# Refining a minibinder against the N-terminal domain of a type I restriction enzyme R protein

A binding site that mixes positive charges, greasy side chains and exposed backbone asks three things of a binder at once. It must pair the charges, cover the nonpolar surface, and replace the hydrogen bonds that the backbone would otherwise make with water. This was the problem posed by the target, a Bacteroidales protein containing a type I restriction enzyme R protein N-terminal domain.

Target sequence, possibly one domain of the protein: MEDIFDPLRKKFVRLTPEEQVRQWFIGVLHKTAGVPLTHMMSEVQLHIGGKSLRADIIVYDRKLREVCIVECKEPSVRLDGDVLEQALRYDMAVGVPYICITNGKKTFFFKRASGEGAPYGYMDRLPAYEEMVAAAGQKGII

Starting binder, 63 residues: QKMSKEFLRVLEMVKKQLKKEGIPFDEDDIIEYLEEFEEDGYDLSNDEDINYILKMLVKQFRQ

Structure prediction before any mutation:
Amino acid sequence: MEDIFDPLRKKFVRLTPEEQVRQWFIGVLHKTAGVPLTHMMSEVQLHIGGKSLRADIIVYDRKLREVCIVECKEPSVRLDGDVLEQALRYDMAVGVPYICITNGKKTFFFKRASGEGAPYGYMDRLPAYEEMVAAAGQKGII
Amino acid sequence: QKMSKEFLRVLEMVKKQLKKEGIPFDEDDIIEYLEEFEEDGYDLSNDEDINYILKMLVKQFRQ
């Protein structure tokens, strides 16, 4: 099967349907949201607050704070309410300002409400990198 | 393009940290990352920038 170059890991990786979605969304984050490649990582195991979680893409600010976590699914996976709720609850323990969930056909964006333990609200557009960084610096603010 | 003293110093700092943590690496990969950081406006003589670079590259190579 084919390989694709991952600009974040700087190596060729197996081209699966999910990897195709991940690489496409890295492009969206970089070219549309303005996220520098030096501030993204792919397929990252995170250990935050004594919990382990895996991010398909993670965006960092200049202090290495996690500002956005992305979940990528292959296109055949339906993104229904149960799938979205599970992803949001999984990520709530780490407190990142933004969550993106995509299968390449549909993409959902969520912004964390102000306050510790606050829920995520639906957002109808891709947040810019500057918005992500500003939210990380304003702990407890919507 | 000749690598500056600051570039070479940071390169050695990254290599030393990766060796200390037992993380395998190819030096050319570190150089490629450092060049990308410079293109992104990082100052390889600035301690805060160097700290971010070191921490980020340890994360990258550990994966």

All structures and changes in binding described here were computed, and none was checked by experiment.

The binder met the target mainly through its second and third helices. Helix 2 lay against target L8, K10 and T38, while helix 3 covered target H39, M41, Y60, R62 and L64. A script chose the mutations, and each variant was built on and compared with the running best, initially the starting design.

## F37Q + D49E

Binder F37, in helix 2, rested against target T38, and binder D49, in helix 3, formed a salt bridge with target R62. The predicted effect of mutating both was strongly negative, and the starting design was kept.

The variant could not be placed on the target with confidence. Replacing an aromatic ring with a polar amide may have weakened the packing, or the longer acid may have fitted poorly, but the two effects could not be separated.

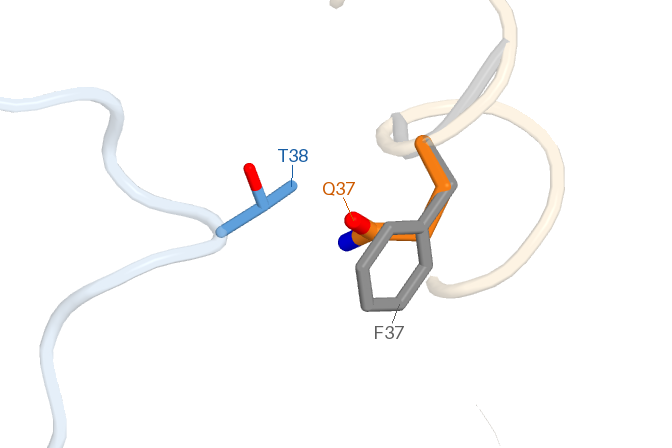
F37Q, laid onto the earlier design's pose beside target T38, with the old side chain gray, the new one orange and target residues blue. Dashes in these pictures mark polar contacts in a single prediction; the description keeps to bonds found in a majority of the models.

## K55M + Q60R

In helix 3, binder K55 only grazed target L64, while binder Q60 hydrogen-bonded to the backbone of target L8 and touched target M41. Predicted affinity rose, making this variant the running best.

M55 now packed against L64. R60 stayed on M41 and bonded to the backbone of target L37 and M40, and binder Q63 gained backbone hydrogen bonds to target S42 and E43. Arginine offers several hydrogen-bond donors at the end of a long chain, which plausibly suited the exposed carbonyls, although neither mutation was tested alone.

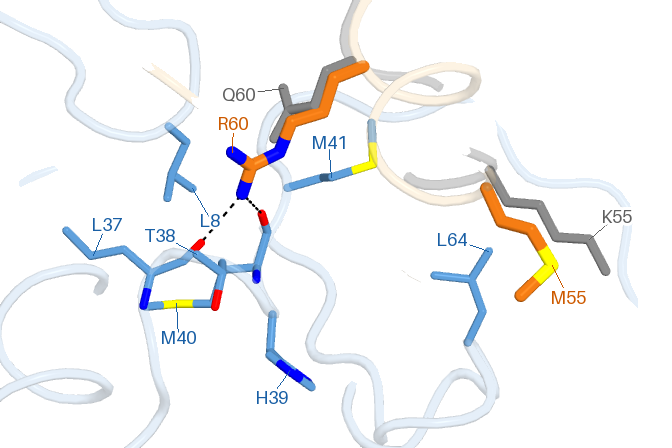
Q60R and K55M with target L8, L37, M40, M41 and L64.

## E36D

Binder E36, in helix 2, made a salt bridge with target K10 and leaned on target T38. Shortening it by one methylene was computed to be favorable, and D36 was carried forward.

The aspartate kept the salt bridge and left T38. Elsewhere, binder R60 added a bond to the target L8 backbone, binder Q63 traded its new hydrogen bonds for contact with target V44, and binder E32 lost touch with K10. A shorter acid may give up less flexibility on pairing with lysine, though the contacts alone did not explain the gain.

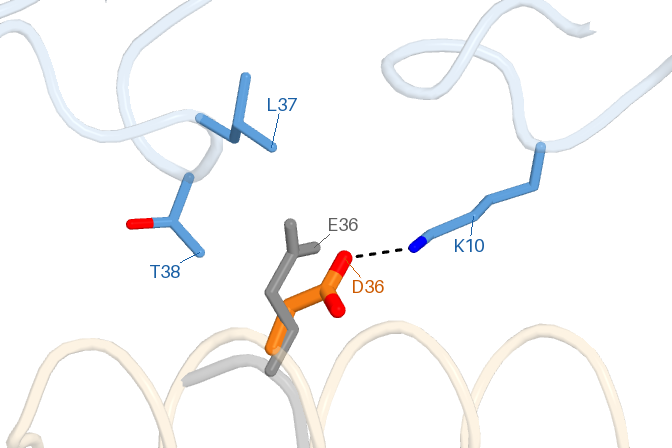
E36D with target K10, L37 and T38.

## Y33F + Y42P

Binder Y33, in helix 2, hydrogen-bonded to the target L8 backbone and lay against target K10. Binder Y42, in the following loop, bonded to target H39 and R62. Predicted binding was greatly reduced, and both tyrosines stayed.

No reliable bound structure emerged. Each mutation removed a hydroxyl, and proline also removed a ring and constrained the loop, so either or both could have been responsible.

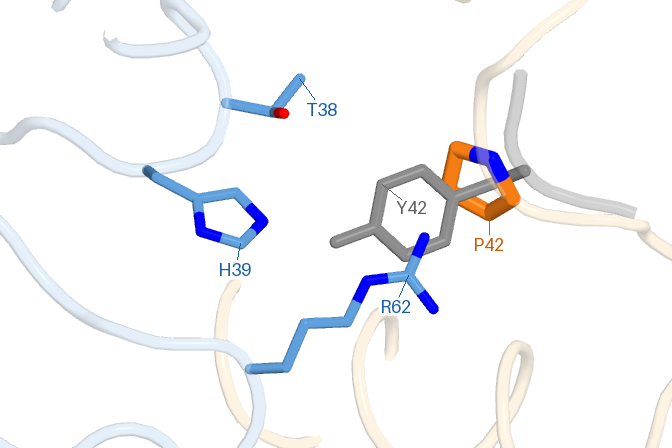
Y42P, laid onto the earlier design's pose near target T38, H39 and R62.

## D36H + Y52Q

Binder D36 paired with target K10, and binder Y52, in helix 3, nestled among target H39, R62 and L64. With both replaced, predicted affinity fell sharply, and the variant was discarded.

Its position on the target was uncertain. Histidine lacks the negative charge that complements lysine, and glutamine lacks tyrosine's broad face, so two separate anchors may have been weakened together.

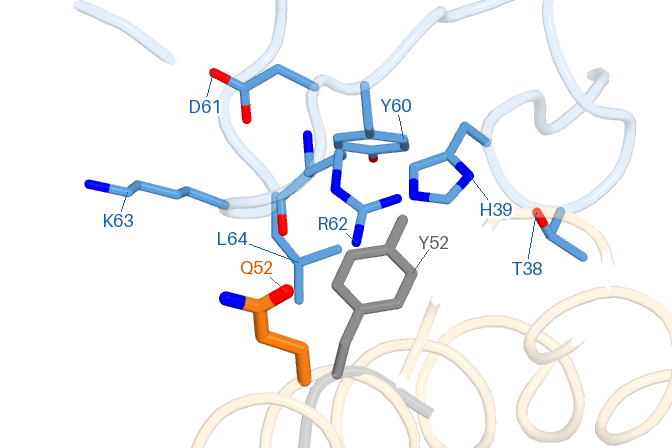
Y52Q with target T38, H39, R62 and L64.

## D29Q + M56F

Binder D29, in helix 2, had no stable contact with the target. Binder M56, in helix 3, sat against target M41, Y60 and L64. The predicted effect was positive, and this pair joined the running best.

Q29 lay against target K10 and hydrogen-bonded to the backbone of target R9 and K10. F56 kept M41 and L64, left Y60, and reached target T38 and M40. Binder E32 returned to K10, binder Y33 settled against target L8, and binder R60 exchanged its earlier backbone partners for target S42. An amide can both donate and accept hydrogen bonds, and a phenyl ring may have filled the largely nonpolar patch better than methionine. Either could account for the gain.

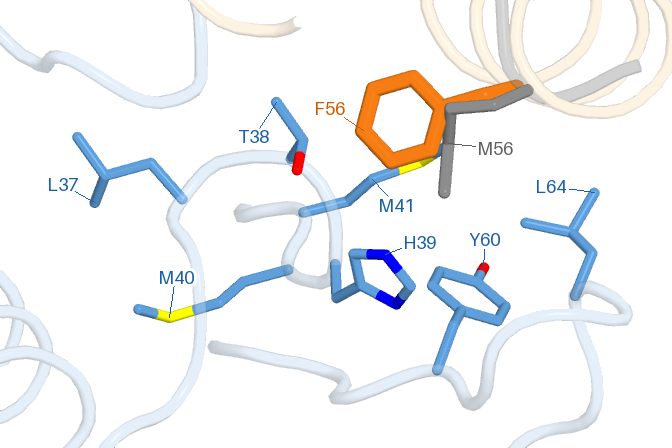
M56F among target T38, M40, M41, Y60 and L64.

## M55R

By now binder M55 made only glancing contact with target L64. Arginine left predicted binding essentially unchanged, so methionine was retained.

R55 packed on L64 and bonded to the backbone of target K63. At the rim of an interface, such a bond may merely replace one with water.

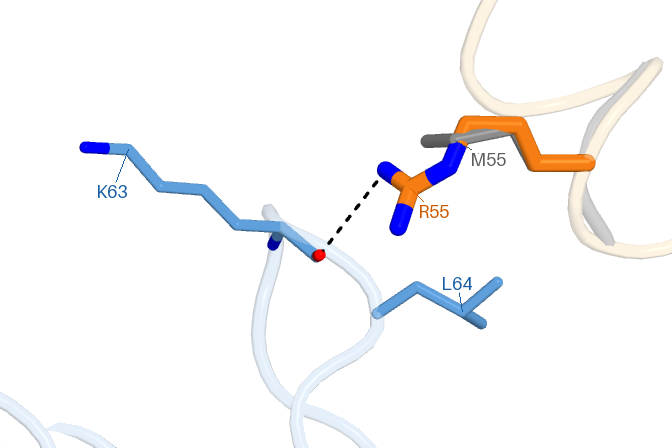
M55R beside target K63 and L64.

## E32Q + D40E

In helix 2, binder E32 lay against target K10, and binder D40 both touched and hydrogen-bonded to target T38. The predicted effect was about neutral, and neither mutation was adopted.

Q32 still touched K10, while E40 moved from T38 to target P36. Binder Q29 also lost its bond to the target R9 backbone. These losses appeared to be minor or offset.

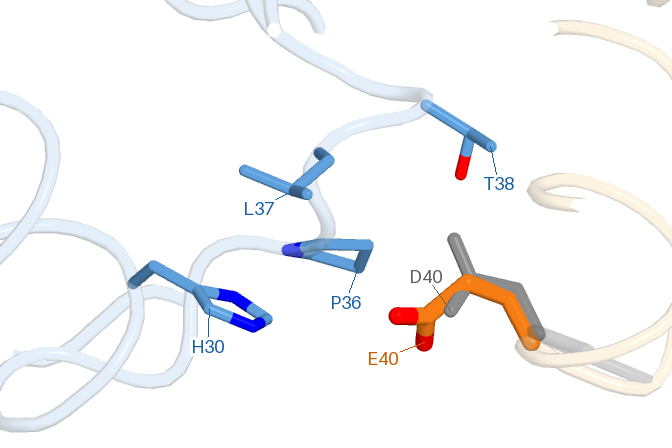
D40E with target P36, L37 and T38.

## D40E

Here binder D40, the hydrogen-bond partner of target T38, was lengthened on its own. Predicted affinity held roughly steady, and the running best stood.

E40 touched target P36 and T38 without the hydrogen bond. That bond was probably dispensable, or the added packing made up for it.

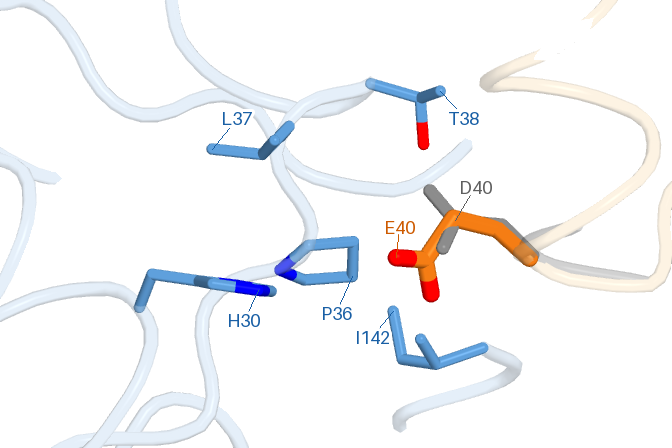
D40E near target H30, P36, T38 and I142.

## L54I + M55R

In helix 3, binder L54 had no lasting target contact, and binder M55 brushed target L64. The pair was computed to be roughly neutral and was not kept.

I54 remained off the interface, and R55 again reached L64 and the target K63 backbone. Target R62 lost its hydrogen bond to binder Y42 and its salt bridge to binder D49, with no clear net cost.

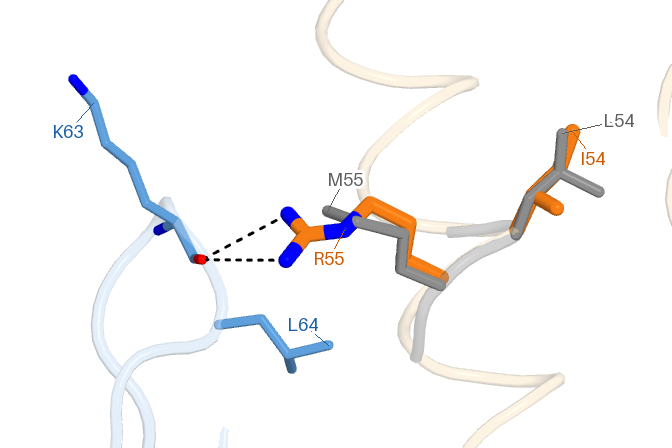
M55R and L54I, with target K63 and L64.

## F37L + K59M

Binder F37 rested on target T38, while binder K59, in helix 3, stretched across target M41, Y60 and L64. This combination was computed to be strongly unfavorable and was dropped.

L37 and M59 of the binder kept those same partners. Elsewhere, binder Y33 lost its packing on target L8, binder Y42 gained packing on target H39 but lost its bond to R62, and binder R60 switched from the target S42 backbone to that of L8. These shifts did not explain so large a fall. Both variants lacking F37 fared badly, suggesting that its ring mattered, but each carried a second mutation.

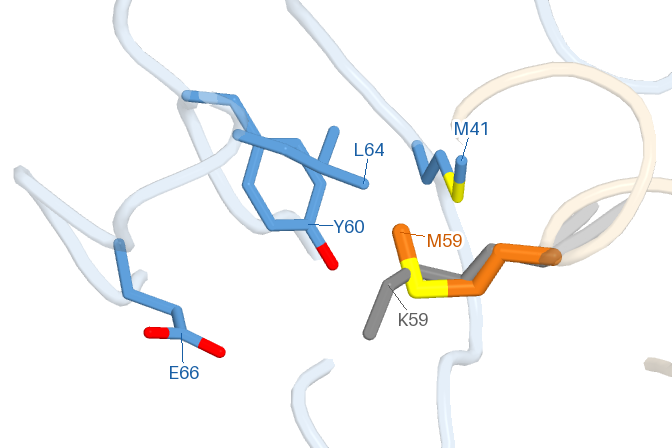
K59M with target M41, Y60, L64 and E66.

## E32Q

Binder E32, lying against target K10, lost its charge in this single mutation. Predicted binding stayed about the same, and E32 remained.

Glutamine preserved the contact, suggesting that the charge contributed little. The polar links from binder Y42 and D49 to target R62 were again absent.

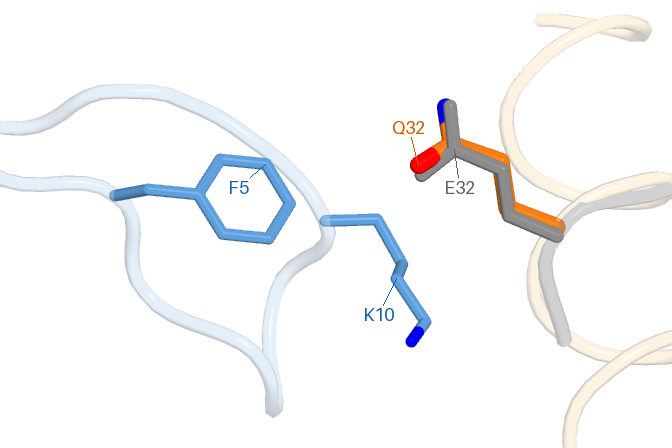
E32Q with target F5 and K10.

## Q17E

Binder Q17, in helix 1, made no regular contact with the target. Adding a negative charge there had no appreciable predicted effect, and the running best was retained.

E17 was equally uninvolved, probably too distant to pair with the site's basic residues.

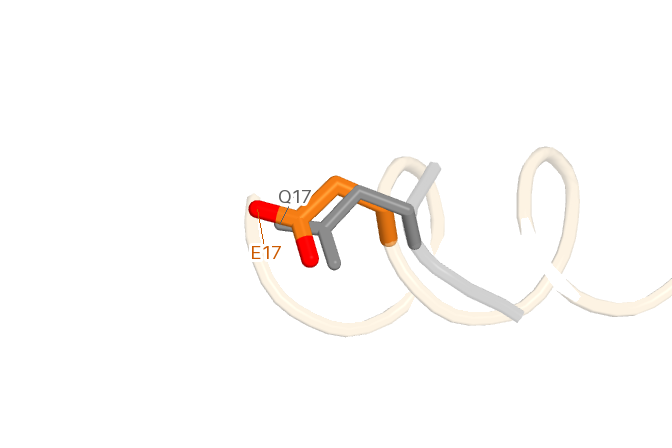
Q17E, with no target residue close enough to draw.

## E21Q

Binder E21, also in helix 1, likewise lay away from the interface. Predicted affinity neither rose nor fell appreciably, so the mutation was left out.

Q21 found no partner. Binder Y42 and D49 both let go of target R62, further suggesting that those contacts were loosely held.

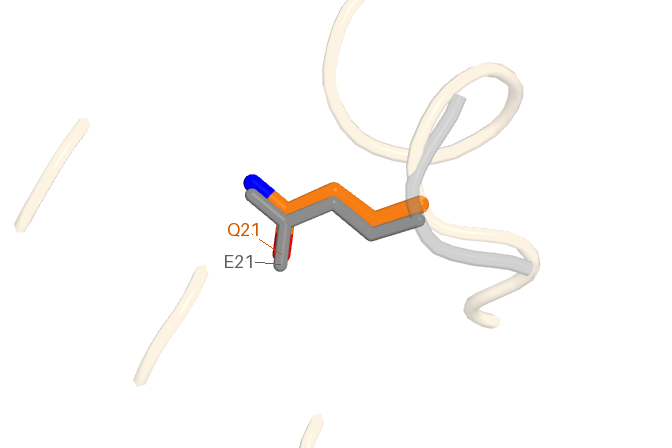
E21Q, with no target residue near enough to be shown.

## Q1N + D40E

Binder Q1, at the N terminus, had no persistent target contact, and binder D40 bonded to target T38. Predicted binding was largely unchanged, and the running best stayed in place.

N1 remained free, E40 touched target P36 and T38, and binder Y42 and D49 again released target R62. Position 40 appeared to accept either acid.

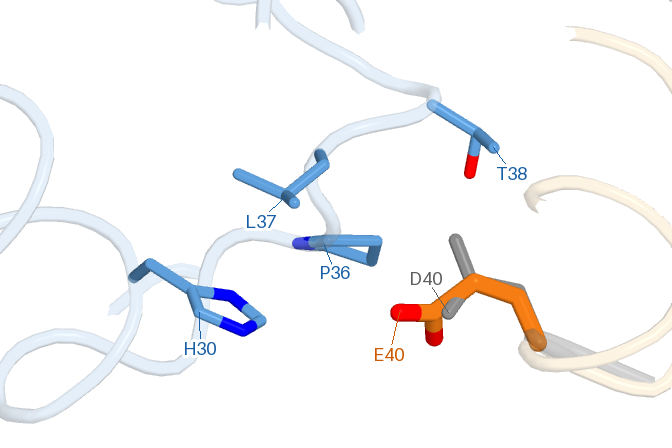
D40E with target H30, P36, L37 and T38.

## F56W + K59Q

Binder F56 contacted target T38, M40, M41 and L64, and binder K59 spanned target M41, Y60 and L64. Predicted affinity fell, and the variant was set aside.

W56 gained a hydrogen bond to the T38 backbone but lost M40, while Q59 kept only M41. Binder Y52 picked up contact with target K63. Tryptophan may have been too bulky, or glutamine too short. Since methionine at 59 had kept its contacts in another unfavorable variant, lysine's charge may have mattered too, though neither replacement was isolated.

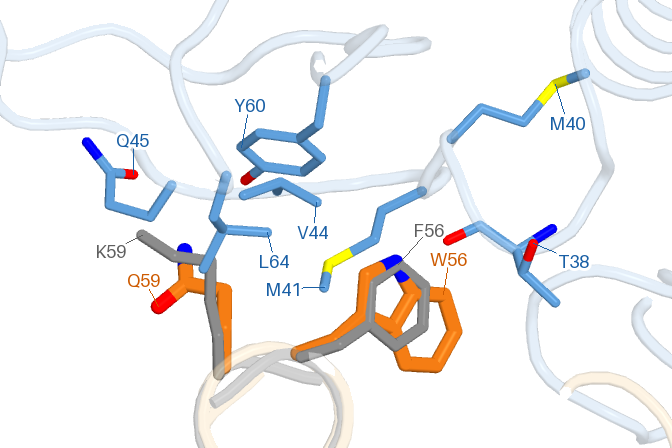
F56W and K59Q with target T38, M40, M41, Y60 and L64.

## The best design

The overall best carried D29Q + E36D + K55M + M56F + Q60R. Its predicted binding was greatly improved over the start, and its interface was modelled with confidence.

Final sequence: QKMSKEFLRVLEMVKKQLKKEGIPFDEDQIIEYLEDFEEDGYDLSNDEDINYILMFLVKRFRQ

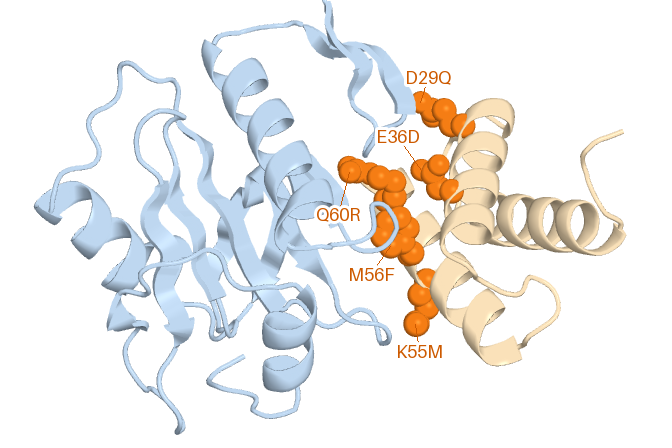
The final complex, with the target pale blue, the binder pale orange and side chains that differ from the start shown as orange spheres.

## What this target wants from a binder

Along helix 2, the predictions favored a short acid at binder position 36 to pair with target K10, the only gain traced to a single mutation. The best design surrounded it with backbone hydrogen-bond partners, an amide at 29 and a tyrosine at 33.

Around target T38, H39, M40, M41 and L64, the predictions favored aromatic cover from binder F37, Y52 and F56, with Y42 at the edge. They also favored long basic side chains, binder K59 across the nonpolar patch and binder R60 reaching the target backbone. The evidence for all of these came from paired mutations.

The predictions were indifferent to the substitutions tried at binder positions 1, 17, 21, 32, 40 and 54, to methionine versus arginine at 55, and to losing the polar links with target R62. They argued against combinations that removed the aromatic rings at 37, 42 or 52, the hydroxyl at 33, the acid at 36 or the lysine at 59, and against enlarging 56 to tryptophan while shortening 59.